Side-chain replacements in a nanobody against an archaeal HTH iclR-type domain-containing protein

The target was an HTH iclR-type domain-containing protein from Archaea.

Target sequence: MEEKTSFRMVFGDSPIVKVIDFFLDNREFDYSLTDIAKNADIGWSTLHQFWANLVKLGIVTKTRRIGRAELYKLNLNSPLVKKLIDLDTSISKKLLMEELTKQQLKVSA

Starting nanobody, numbered sequentially along the chain: QLQLVESGGGLVQAGGSMRLSCAASRNVRYFIVGWHRQAPGKQRELVAKIYKRATYDADSVKGRFTISRDNTKNTVYLQMNSLKVEDTAVYYCAALSPSTGETYWGQGTQVTVSS

This is the structural model for those sequences.
């Protein structure tokens, strides 16, 4: 059984889910496509199959250019992204609370 | 296997501050990471936990201790402020993978708060 985040426990391990999961966990910074592919553990060519759709839907946004590299970030101003963040937060809190409950039951038994 | 190494412990005067670090051998984002402590003659107790951006603090440290993480360094921190003599303990880092159920423990770091 592979280690994964709670988001991926719910939605699976498709490349697009891995990329979204990476951004949900790394909201403060922008990244090049090369770094996104590396950090999400997907192929560069695979990222390009869906990257334009993430930009079109306003899930990610271009922030700046450093040399030839364009950098992107999770679009925190998007109402769609805010709902996605709320969902991810709810999943994470549920798992944390379930673990706390398990530890309390262990101690009480 | 996941290796956890605690650091940052030592001697501090009451009212002081200290930051503990828990360095992991790989990415901590997959784990519920917690700090536990054990004072002499007492049972080990949970201090704080972090998972992604969700946190929990035990009532005994609420408002004084803050757990945080830096995924780029595979490190979880415990910022300890307004320290009291009763905070004296060995502090242990623990990590649980919710997807595998495996739990890993560090070796501990001593925190001593003098009056």

None of these binders was made or assayed, so every structure and binding effect is a prediction.

The first mutant, Y30H/S99I, changed two binder loops. Y30 in CDR1 lay against target E3, K4 and T5, while S99 in CDR3 hydrogen-bonded to the target backbone at E2 and K4 and touched M9. Predicted affinity fell, and the starting design remained the current lead. H30 kept the same neighbours, but I99 retained only M9. Losing the serine hydroxyl may have been costly, although the two replacements were not separated.

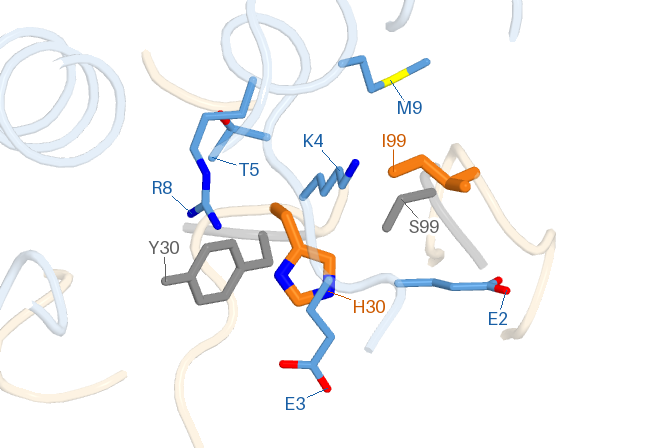
Y30H/S99I near target E2, E3, K4, T5 and M9, with old side chains gray, new ones orange and target residues blue. Throughout, dashed lines are the polar contacts of just the one model drawn; a bond that most other predictions lack is treated as absent in the text.

K52R replaced a CDR2 lysine that formed salt bridges with target D21 and D88. Predicted affinity rose, and this mutant became the current lead. Arginine preserved both bridges and also rested against target D25, D88 and S92. Its broad guanidinium group probably filled this acidic site better than the small amino group of lysine.

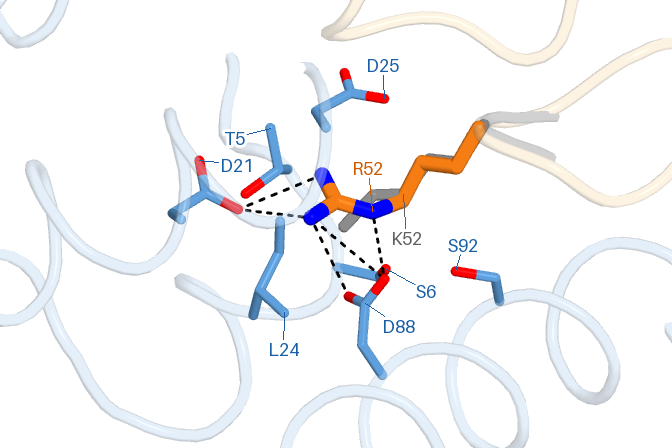
K52R among target D21, D25, D88 and S92.

R29Y/A54W altered a CDR1 arginine lying near the like charge of target R8 and a CDR2 alanine touching target K93. The predicted effect was strongly negative. No reliable bound arrangement emerged, so there were no new contacts to interpret. Tryptophan may have been too large for the site, or R29 may have been needed near the target's aspartates.

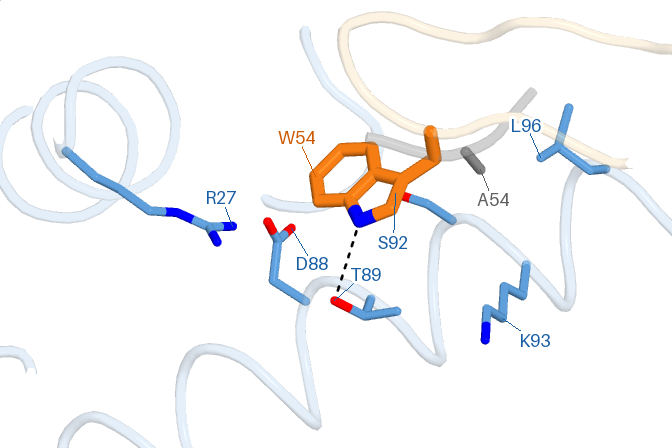
The A54W replacement near target S92, K93 and L96.

R52S removed the arginine that paired with target D21 and D88. This mutant was inferior by the score. Serine hydrogen-bonded to target S6 and S92, and binder R53 took up a salt bridge with D21, but binder Y51 lost its hydrogen bonds to S6. The rearrangement apparently could not make up for a long, positive side chain in the acidic site.

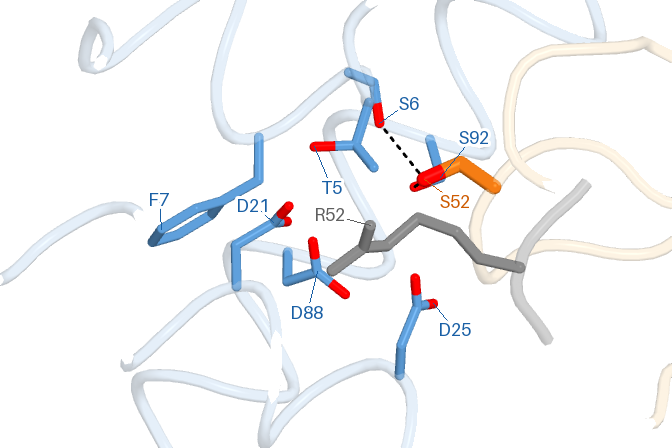
R52S with target S6, D21, D88 and S92.

Y30N/R52K shortened the residue lying along target E3, K4 and T5, and restored lysine between target D21 and D88. Predicted affinity decreased sharply, and the complex could not be modelled with confidence. Because this mutant differed from the starting design only by Y30N, the loss of the aromatic ring was the likely cause of so large a drop.

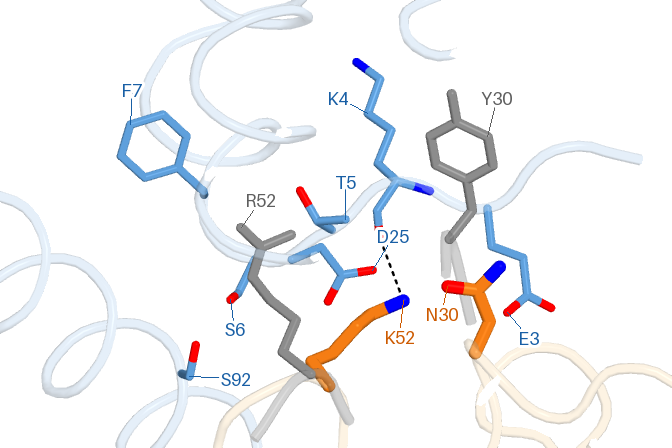
Y30N/R52K near target E3, K4, T5 and D25.

S99N exchanged the serine that bonded to the backbone of target E2 and K4 and touched K4 and M9. Predicted affinity was essentially unchanged, and the current lead was kept. Asparagine held only the bond to K4, which suggests that a polar group able to reach this part of the backbone was sufficient.

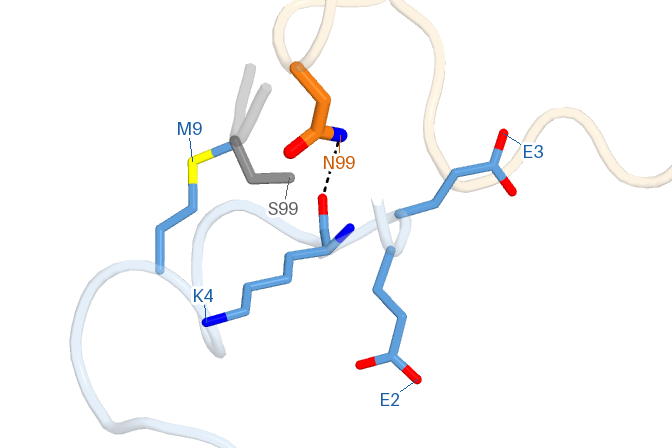
S99N beside target E2, K4 and M9.

F31Q replaced a CDR1 phenylalanine resting on target E3. The predicted effect was neutral, and the replacement was not carried forward. Glutamine made a hydrogen bond to E3, but binder R26 lost its salt bridge to that residue and binder S99 lost its bonds to the target backbone. The gains and losses may have cancelled.

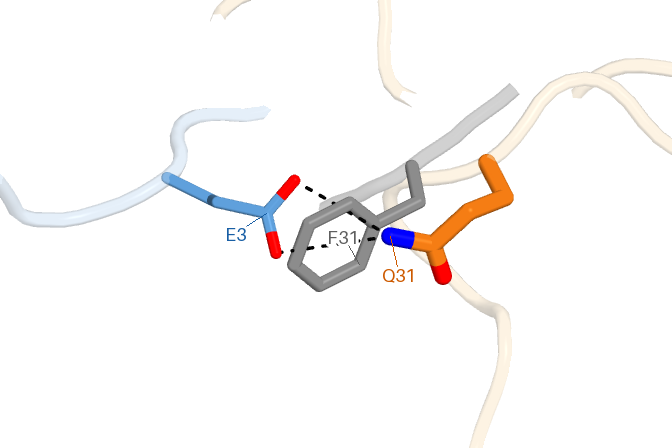
F31Q beside target E3.

R52S/S99T changed both the arginine bridging target D21 and D88 and the serine holding the backbone of target E2 and K4. The pair was expected to hurt binding. S52 again bonded to target S6 and S92, while T99 touched only target M1 despite keeping a hydroxyl. R52S had been unfavorable alone, so the contribution of threonine remained uncertain.

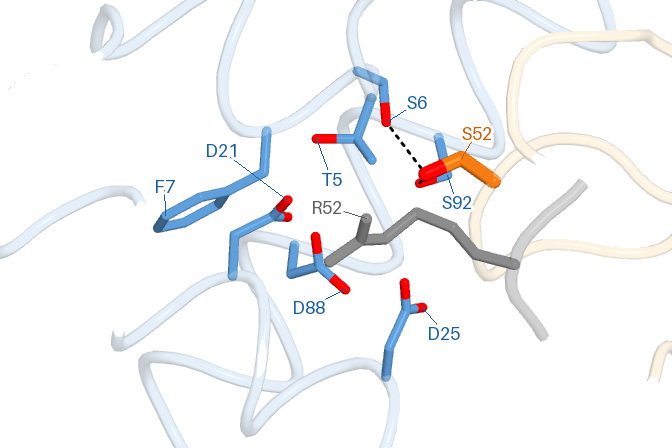
The R52S replacement among target S6, D21, D88 and S92.

K49N shortened a CDR2 lysine that leaned on target L96. The mutant was about level with the current lead by the score and was not adopted. Asparagine still reached L96, so neither the length nor the charge of lysine appeared essential here.

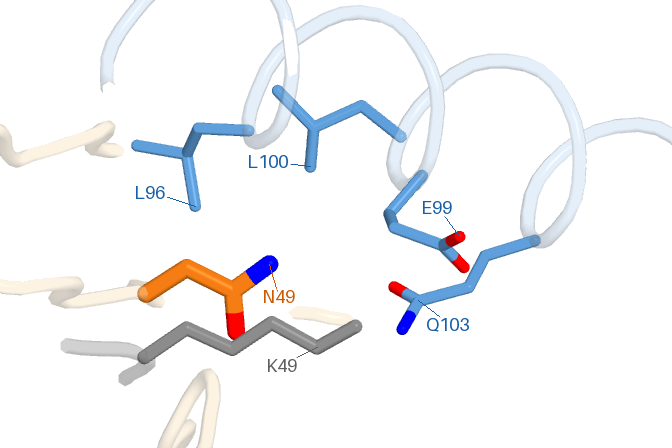
K49N near target L96, E99, L100 and Q103.

I32R put a positive charge in place of a CDR1 isoleucine that touched target E99. Predicted affinity decreased. Arginine formed a salt bridge with E99, as did binder K49, but binder Y51 lost a hydrogen bond to target S6, and binder F31 and P98 lost contact with target E3 and L95, respectively. Charged groups must shed water to pair, and the new bridges probably did not repay both that cost and the disturbance elsewhere.

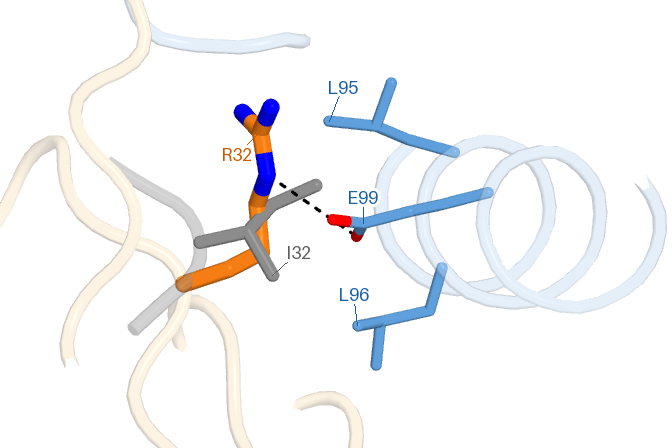
I32R facing target L95, L96 and E99.

Y51P replaced a CDR2 tyrosine that hydrogen-bonded to the backbone and side chain of target S6 and nestled against S6, S92 and L95. The mutant was far inferior by the score and gave no dependable model of the complex. Proline lacks both the aromatic ring and the hydroxyl, and its restricted backbone may also have distorted the loop.

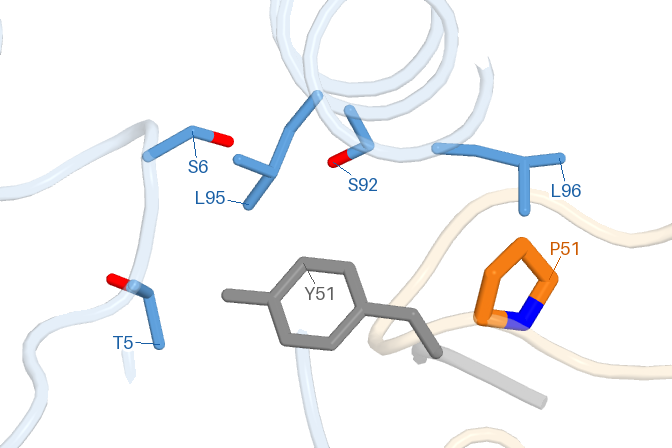
Y51P with target S6, S92 and L95.

P98I changed a CDR3 proline whose contact in the current lead was target L95. The predicted effect was positive, and the mutant, now carrying K52R/P98I, became the current lead. Isoleucine kept L95 and also reached target K4, T5 and M9. Its branched hydrocarbon probably filled the space between the target's N-terminal segment and the helix bearing L95, outweighing the loss of the bond from binder S99 to target E2.

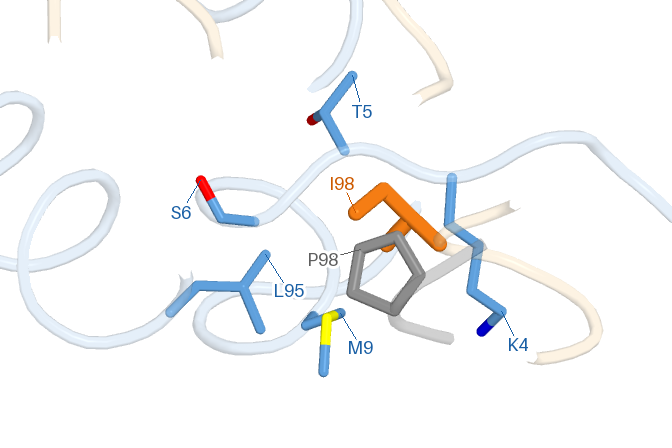
P98I among target K4, T5, M9 and L95.

Y56T reduced the size of a CDR2 residue lying against target L100. Predicted affinity fell. Threonine still touched L100 and nothing shifted elsewhere, so the contacts did not explain the result. The tyrosine ring may simply have covered more of the leucine.

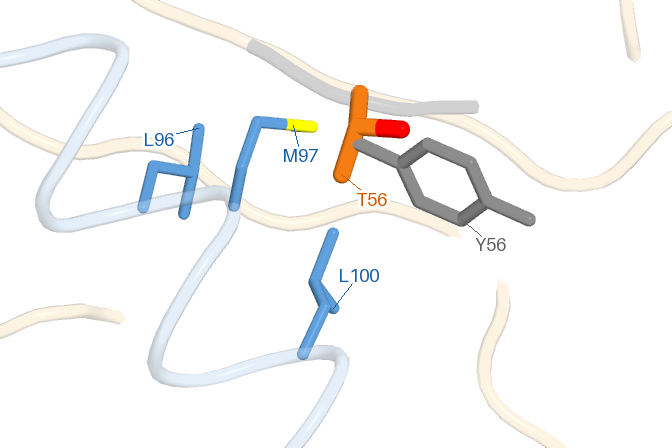
Y56T beside target L96, M97 and L100.

I98Y placed an aromatic ring where isoleucine met target K4, T5, M9 and L95. The replacement was expected to hurt, and I98 stayed. Tyrosine kept M9 and L95 but gave up K4 and T5, and binder S99 lost its bond to the K4 backbone. The site seemed to suit a compact aliphatic group better than a long, flat one.

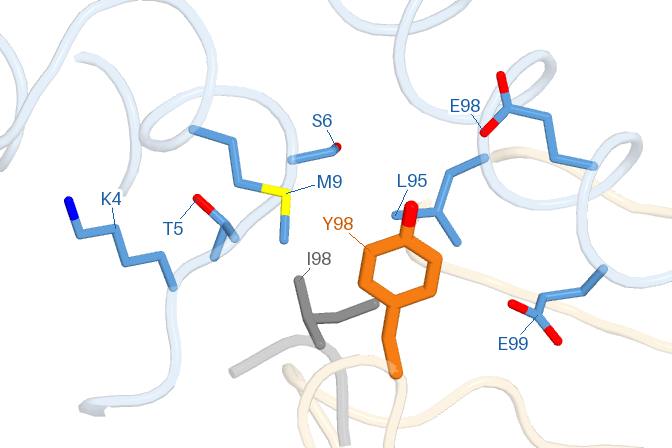
I98Y near target K4, T5, M9 and L95.

Y30F/R53D removed the hydroxyl from the ring lying along target E3, K4 and T5, and reversed the charge of a CDR2 arginine that paired with target E28 but pressed against target R27. Predicted affinity increased, and this mutant became the current lead. F30 kept the tyrosine's contacts, while D53 formed a salt bridge with R27 and a hydrogen bond with target T89. Turning repulsion into attraction is a plausible explanation, although neither replacement was examined alone.

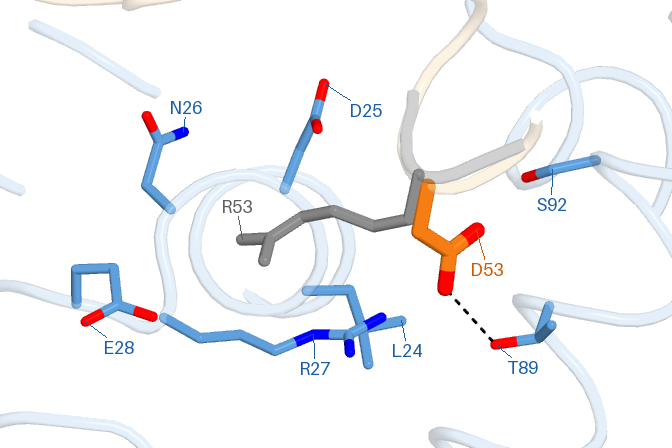
The R53D replacement with target R27, E28 and T89.

R26H/Y51S changed the CDR1 arginine paired with target E3 and the tyrosine that bonded to target S6 and touched S92 and L95. The predicted effect was negative, and the current lead stood. Histidine made no lasting contact with the target, and serine touched only target L96. Either loss could have mattered, and the result was consistent with the earlier cost of replacing Y51.

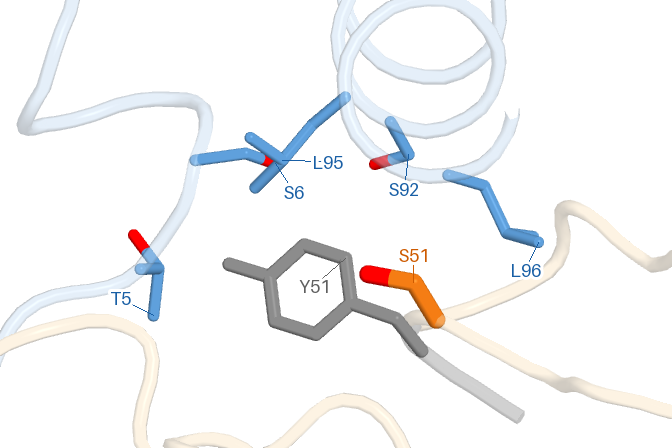
The Y51S replacement near target S6, S92, L95 and L96.

The best design overall carried Y30F/K52R/R53D/P98I. It was far superior to the starting nanobody by the score, and its interface was modelled with confidence.

Final sequence: QLQLVESGGGLVQAGGSMRLSCAASRNVRFFIVGWHRQAPGKQRELVAKIYRDATYDADSVKGRFTISRDNTKNTVYLQMNSLKVEDTAVYYCAALSISTGETYWGQGTQVTVSS

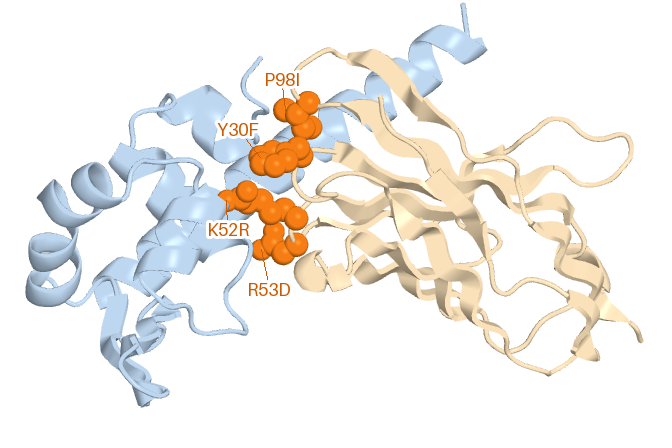
The whole final complex, with the target pale blue, the binder pale orange and side chains that differ from the start as orange spheres.

Taken together, the predictions favor a binder whose CDR2 matches the target's local charges. They favor arginine at binder position 52, facing target D21, D25 and D88, and tyrosine at 51, linking target S6 to the helix bearing S92 and L95. Aspartate at 53, opposite target R27, was favored in combination with phenylalanine at 30, along target E3 to T5. Elsewhere on the binder they favor isoleucine at 98 against target K4, T5 and M9, tyrosine at 56 over target L100, and serine or asparagine at 99 to bond with the target backbone.

Binder positions 31 and 49 tolerated the polar replacements tried, without predicted gain. The predictions argue against serine at 52, loss of the ring at 30, 51 or 56, tyrosine at 98, and the combination R29Y/A54W. They also disfavor arginine at 32, where a new salt bridge came with the loss of other contacts.